The target is 5-formyltetrahydrofolate cyclo-ligase, an enzyme of folate metabolism, from Gammaproteobacteria. Its site for the binder consists mostly of loops, with contributions from helices and strands.

Target sequence: MSVDRQLIRKQIRQIRRALSPEQQNLAEHQATAHMLSVLNTLGPKRVAIYLSHDGELNTNSLIAALWQQNIEVVLPRLHPFSQGNLQFYHYHRETPMVVNPYGIAEPKLDIQTLRSTDSIDVMITPLVAFDHQGNRMGMGKGFYDRTLAHRRVSAKGGKTPLAIGFAHTCQQVPSLPCEAWDIPLEMLITPEKIFDFSACVQHIE

The starting design, a 76-residue minibinder, has this sequence: GDSDDENEEYERELRRRARNIRRQLRRFRRGMKKLRKKYKGDSKLHKALIRYFRITNKEFRRIIEGYEEVIRELRR

A model of the two together, with the target as the first chain:
Amino acid sequence: MSVDRQLIRKQIRQIRRALSPEQQNLAEHQATAHMLSVLNTLGPKRVAIYLSHDGELNTNSLIAALWQQNIEVVLPRLHPFSQGNLQFYHYHRETPMVVNPYGIAEPKLDIQTLRSTDSIDVMITPLVAFDHQGNRMGMGKGFYDRTLAHRRVSAKGGKTPLAIGFAHTCQQVPSLPCEAWDIPLEMLITPEKIFDFSACVQHIE
Amino acid sequence: GDSDDENEEYERELRRRARNIRRQLRRFRRGMKKLRKKYKGDSKLHKALIRYFRITNKEFRRIIEGYEEVIRELRR
Repeated sequence: MSVDRQLIRKQIRQIRRALSPEQQNLAEHQATAHMLSVLNTLGPKRVAIYLSHDGELNTNSLIAALWQQNIEVVLPRLHPFSQGNLQFYHYHRETPMVVNPYGIAEPKLDIQTLRSTDSIDVMITPLVAFDHQGNRMGMGKGFYDRTLAHRRVSAKGGKTPLAIGFAHTCQQVPSLPCEAWDIPLEMLITPEKIFDFSACVQHIE
Repeated sequence: GDSDDENEEYERELRRRARNIRRQLRRFRRGMKKLRKKYKGDSKLHKALIRYFRITNKEFRRIIEGYEEVIRELRR
């Protein structure tokens, strides 16, 4: 890991935090419309998503739309037994929430609502930065990289979950320094456009 | 070299992660065995614990198998 990754994180987070409430609101609605267009084509029954913090593109409108379409929504919790990994739990309008050690809201633990990662059709994946090739950079903890690494996109018949990024336009950078364990996105949605990285993903081998 | 050295470092990291996950899985299995026995008389909770164990145990195995498969690919 180089200092360049930490500097990129700092710069992007500063730019993202500087967006006005009006800019955030417009971005949320534009990106939600793009994402719903993609999801309508894909037809998922279960979608993993996250609750926005720290100036991230707001997911509230998207979650509400998923519920209106009777698509099951799941949210991550820190895995209680496997450090650095996530488990996903059903999220509905009355789900009790707690704040985890990273300051991120997660569902209050209810083991009856656990959903296996094999049962998730689409995983809407948070990120700090992305580039033209579909490389993404998160907060540096590797939670989503580990989750996505085990789904095996092509060779073993594992097509799920499909990883789709959801990000502000300002989170795009010219080029990201990649690490061997980084998992690129298949698609990414910004307020301005839909990125399809499928051809780039096939070159990773 | 360059790519051989990177692959060796990557393999060592994957092996370390696999060992750590196996250790966590053993701890998990022991803990869940005790909880399922303790709450045998609470049918609703006991059923929930069995389901939770099944899903979580599969997740552990999948993570371990994923690391092992990547290691095998690196050794080719």

The binder's first helix meets the target loops around F81 and W181. Its second helix also reaches F81 and extends across target residues I111, L114, Q87, D118 and H150. Throughout, positions up to 76 belong to the binder, and all higher numbers belong to the target.

All structures and binding effects described here are computed, not measured. Each mutant is made from and compared with the incumbent, the best design so far, and its mutations are carried forward only where stated.

## Mutant F60W

Binder F60, in the second helix, rests against target H79, F81 and S82. With tryptophan in its place, predicted binding is weaker. No reliable model of the complex emerges, but the larger indole may fit this loop less well than a phenyl ring.

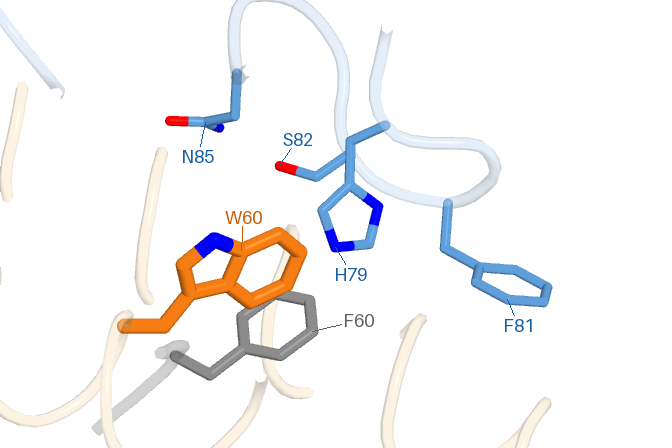
F60W beside target H79, F81 and S82, with the old side chain in gray, the new one in orange and target residues in blue. In every panel, a dashed line is a polar contact in that particular model; the text follows the consensus of the predictions, so the two can differ.

## Mutant R62M

Binder R62 forms a salt bridge from the second helix to target D118 and lies against H150. Methionine leaves predicted affinity about the same. It keeps the H150 contact, while binder E59 gains a hydrogen bond to the T117 backbone, which may offset the lost charge pair.

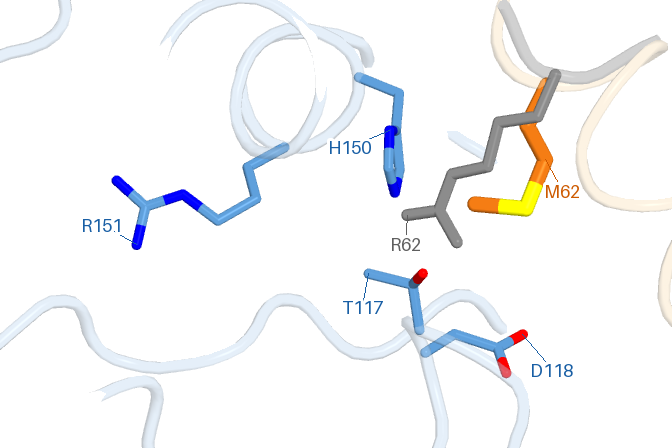
R62M with target T117, D118 and H150.

## Mutant F28Y

This mutation adds a hydroxyl to the first-helix ring that contacts target F81. The change is computed to be unfavorable. The bound arrangement is uncertain, though a polar group could be costly to bury in this nonpolar contact.

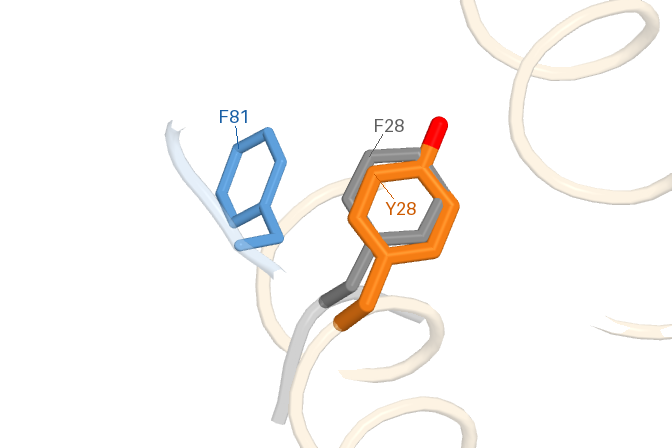
F28Y next to target F81.

## Mutant Y52T/F60L

Two aromatic side chains on the second helix shrink together. Y52 touches target F81, I111 and L114 and hydrogen-bonds to Q87, while F60 meets H79, F81 and S82. Predicted affinity falls sharply, and the binder cannot be placed with confidence. Lost packing is a likely cause, but the two effects cannot be separated.

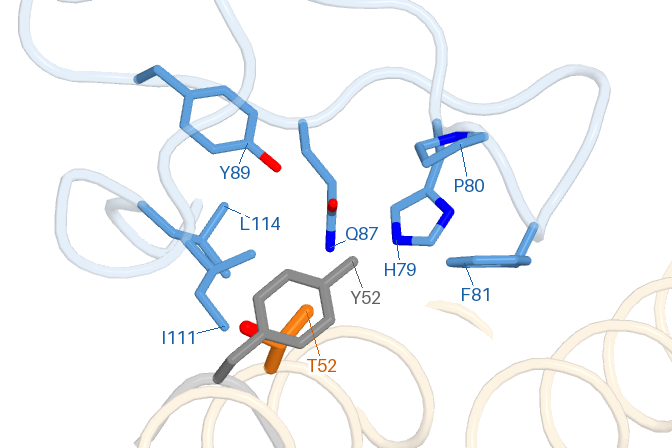
Y52T among target F81, Q87, I111 and L114.

## Mutant L49P

Proline replaces the second-helix leucine that contacts target I111. Predicted binding is much weaker, with no dependable bound structure. Proline cannot donate a backbone hydrogen bond, so it probably disturbs the helix as well as removing a hydrophobic contact.

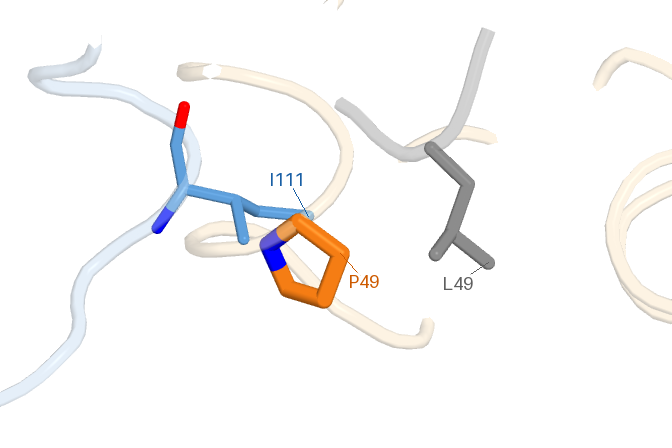
L49P near target I111, with the mutant laid onto the incumbent's pose.

## Mutant Q24R

On the first helix, Q24 touches target F81 and S82 and hydrogen-bonds to the backbone of S82 and Q83. With arginine here, predicted affinity falls. The new contacts are unresolved; a longer, charged side chain may be unable to reproduce the amide's bonding geometry.

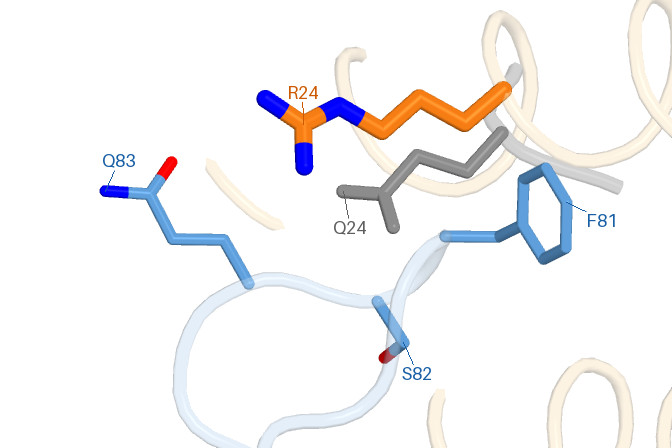
Q24R beside target F81, S82 and Q83.

## Mutant T56E

Binder T56, which hydrogen-bonds from the second helix to target Q87, becomes glutamate. The mutation is computed to be strongly unfavorable and yields no trustworthy pose. A larger, charged group may be hard to accommodate between binder Y52 and F60.

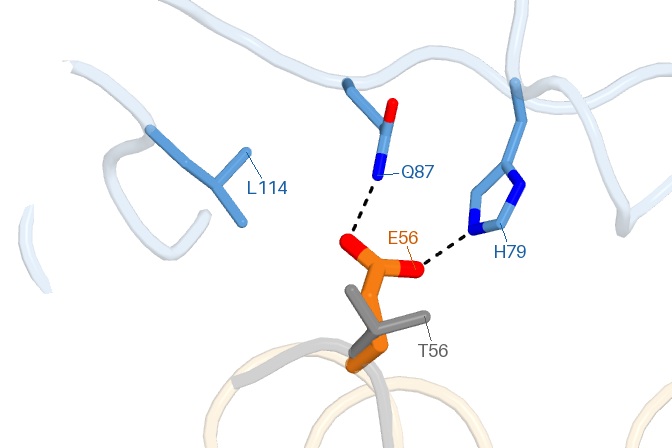
T56E with target H79, Q87 and L114.

## Mutant Y52Q

Here Y52 changes alone, exchanging the ring that engages target F81, Q87, I111 and L114 for a flexible amide. Predicted binding is far weaker, and the pose is uncertain. Glutamine, like threonine, can form hydrogen bonds, which suggests that polarity cannot substitute for tyrosine's shape and packing surface.

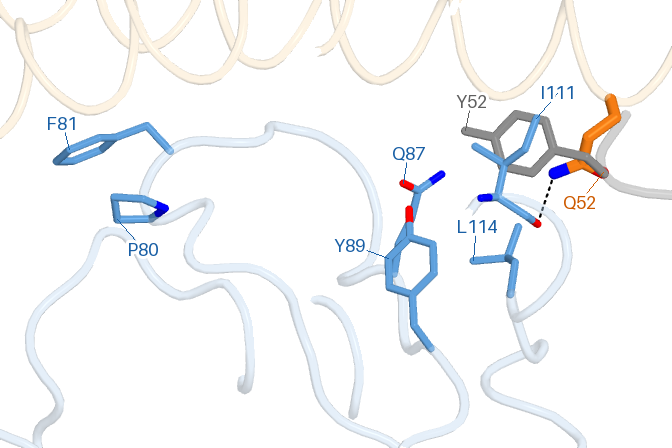
Y52Q among target F81, Q87, I111 and L114.

## Mutant I21Q

Binder I21, in the first helix, only grazes target S82 and N85. With glutamine, predicted affinity rises sharply, and this mutant becomes the incumbent. Q21 hydrogen-bonds to S82, so an amide probably suits this polar loop better than a hydrocarbon does. Elsewhere, binder Y52 gains packing against Q87, while Q24 loses its bond to the S82 backbone and F60 its contact with H79.

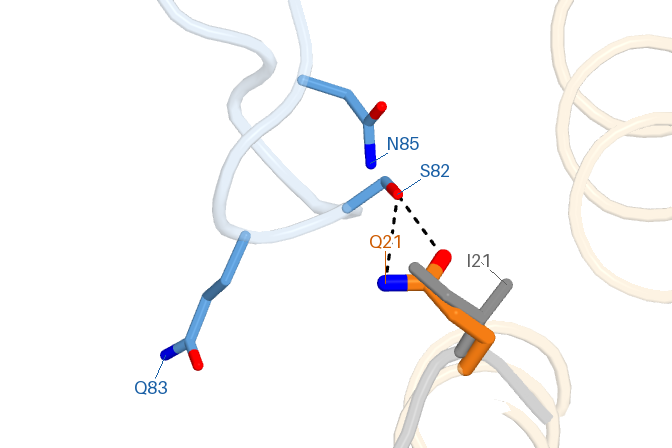
I21Q beside target S82, Q83 and N85.

## Mutant Y10Q/R17F

In the incumbent's first helix, Y10 makes only glancing contact with target W181, and R17 has no consistent partner. Replacing both is computed to be favorable, and the pair is carried forward. Q10 hydrogen-bonds to the A180 backbone and joins binder E13, L14 and F17 around W181. Q21 switches its bond from S82 to N85, while the Q24–Q83 and E59–H79 contacts lapse. Enclosing the target tryptophan plausibly explains the gain, though neither mutation can be credited alone.

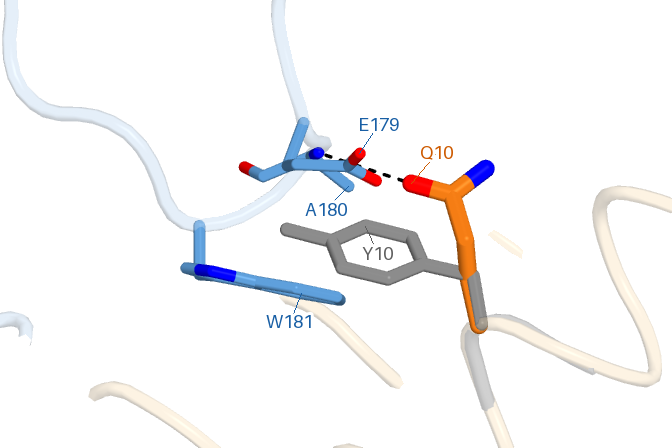
Y10Q near target E179, A180 and W181, with the old binder laid onto the new pose.

## Mutant I55P/L74F

Both mutations lie in the second helix, where I55 contacts target L114 and S116, and L74 contacts A180. Predicted affinity falls steeply, leaving no credible pose. A mid-helix proline is the likelier cause, but the bulkier phenylalanine may contribute.

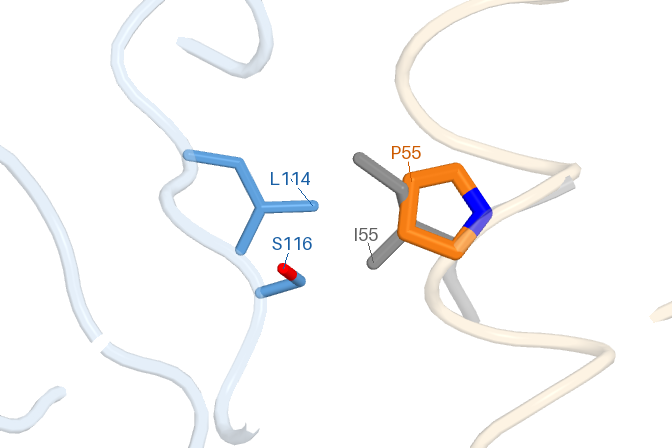
I55P near target L114 and S116, with the mutant laid onto the incumbent's pose.

## Mutant M32D

Aspartate replaces a first-helix methionine that leans on target F81. Predicted binding is much weaker. D32 makes no lasting target contact, binder F17 loses W181, and Q24 loses S82, although Q21, E59 and F60 gain contacts. A short, charged side chain is probably a poor neighbour for the F81 ring.

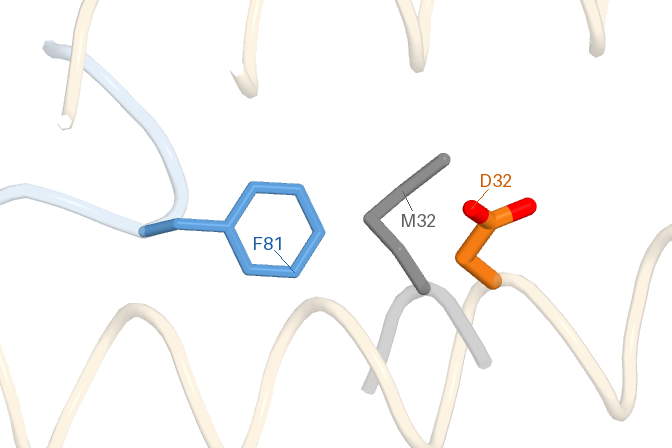
M32D next to target F81.

## Mutant F17W

The first-helix phenylalanine that lies against target W181 is enlarged to tryptophan. Predicted affinity is essentially unchanged, so F17 stays. The new ring still meets W181, while binder E13 no longer does. Either aromatic residue seems adequate, with no evident benefit from extra size.

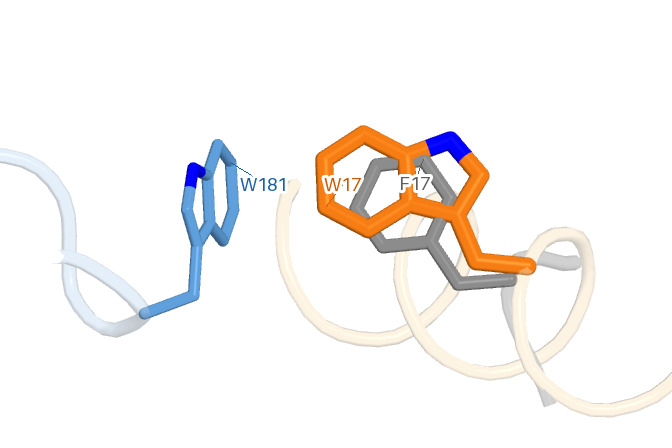
F17W next to target W181.

## Mutant V70M

Near the end of the second helix, V70 contacts target R152 and A180. Predicted binding is stronger with methionine, making this the new incumbent. M70 keeps R152 and trades A180 for A149 and W181; binder Q10 gains packing on A180, and I63 loses R146. The longer, flexible side chain appears to bridge the target helix and the tryptophan loop.

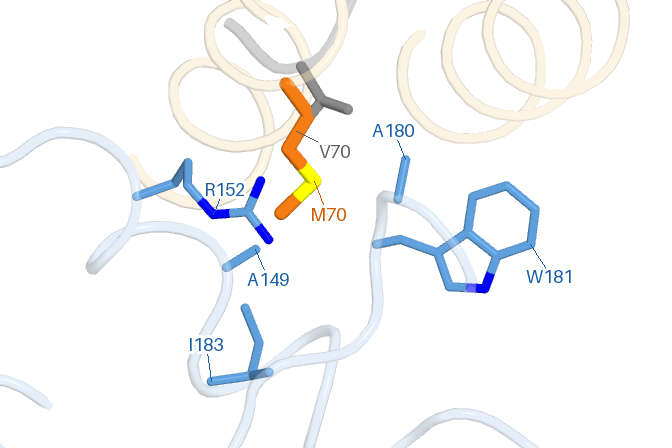
V70M among target A149, R152, A180 and W181.

## Mutant L14N

Binder L14, part of the first-helix cluster around target W181, becomes asparagine. This is computed to be highly unfavorable. N14 has no stable target contact, and binder Q10 and E13 lose A180 and W181, respectively, despite gains by Q21 and Q24 at the F81 loop. Leucine's nonpolar surface probably helps hold the cluster in place.

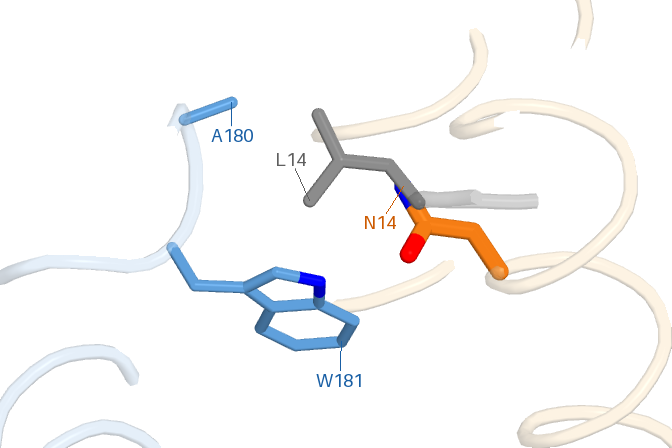
L14N beside target A180 and W181.

## Mutant R62Y

Tyrosine now replaces the arginine that pairs with target D118 and touches H150. The mutation is computed to be roughly neutral, and R62 is retained. Y62 hydrogen-bonds to D118 and lies against both residues. Together with R62M, this suggests that the salt bridge is dispensable.

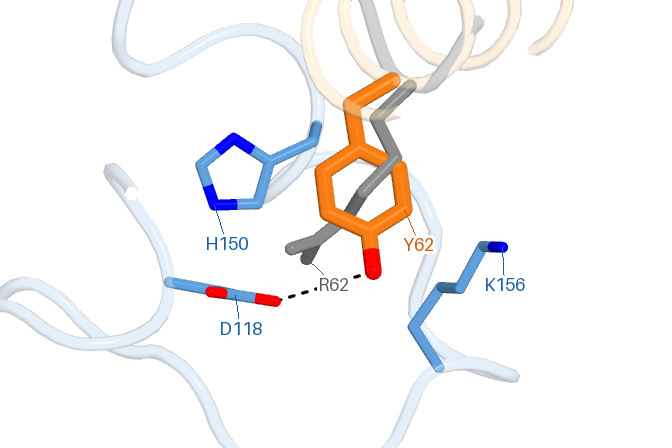
R62Y with target D118, H150 and K156.

## Mutant F17L/M70I

Binder F17 and M70 approach target W181 from different helices, and M70 also touches A149 and R152. When they become leucine and isoleucine, predicted affinity falls. L17 finds no steady partner, whereas I70 keeps R152 and W181 but exchanges A149 for A180. Binder E69 also loses V153. The missing aromatic contact may matter, though either mutation could be responsible.

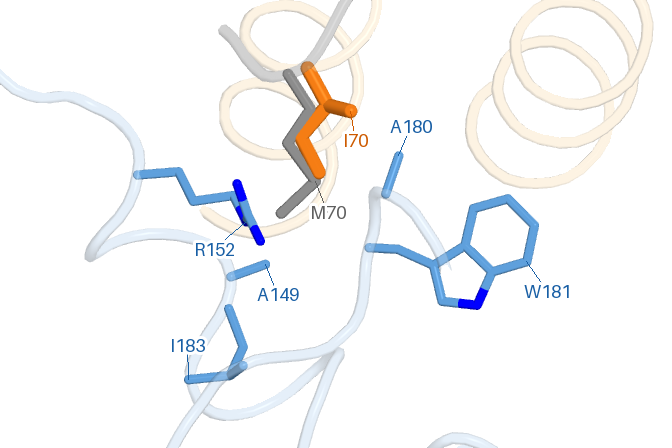
M70I among target A149, R152, A180 and W181.

## Mutant F28M/Y67E

In the incumbent, first-helix F28 contacts target F81, and second-helix Y67 rests on R146. With methionine and glutamate at these positions, predicted binding is far weaker. M28 still reaches F81, but E67 only brushes R146 and H150. Among wider rearrangements, binder F17 shifts from W181 to R146, and Q10 and E59 lose hydrogen bonds to the target backbone. Removing the tyrosine may unsettle this region, although its effect is not isolated.

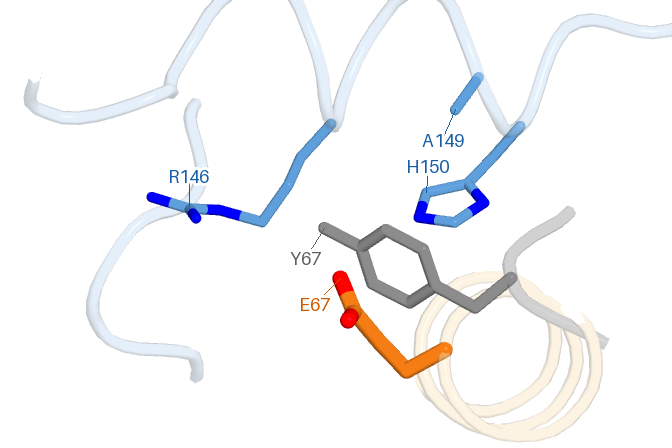
Y67E beside target R146, A149 and H150.

## The best design and what the target favors

The best design is the V70M mutant, which also carries Y10Q, R17F and I21Q. Its predicted binding is far stronger than that of the starting design.

Final sequence: GDSDDENEEQERELRRFARNQRRQLRRFRRGMKKLRKKYKGDSKLHKALIRYFRITNKEFRRIIEGYEEMIRELRR

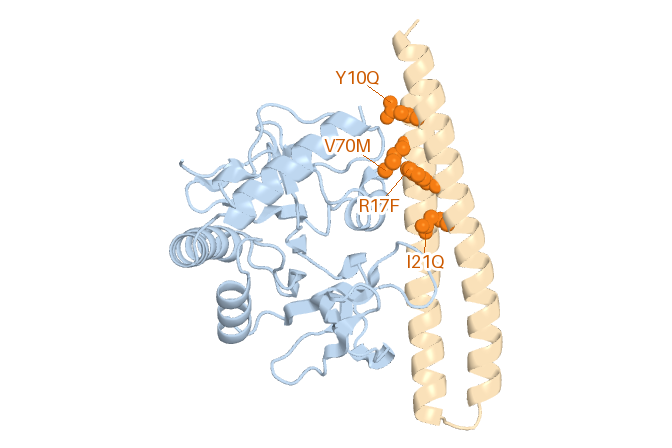
The whole final complex, with the target in pale blue, the binder in pale orange and side chains that differ from the start as orange spheres.

The predictions favor a binder that covers two aromatic target residues, F81 and W181. Around F81 and the neighbouring I111 and L114, they favor tyrosine at binder position 52, phenylalanine at 28 and 60, and a nonpolar side chain such as methionine at 32. Around W181, they favor leucine at 14, methionine at 70, and an aromatic ring at 17 in combination with glutamine at 10.

The target's polar groups appear best matched by neutral hydrogen-bonding partners: glutamines at binder positions 21 and 24 for the loop from S82 to N85, and threonine at 56 for Q87. Position 62 is tolerant, accepting arginine, methionine or tyrosine, all of which reach H150.

The predictions argue against proline within the second helix, arginine at 24, acidic residues at 32 or 56, smaller polar residues at 14 or 52, and enlarged rings at 28 or 60.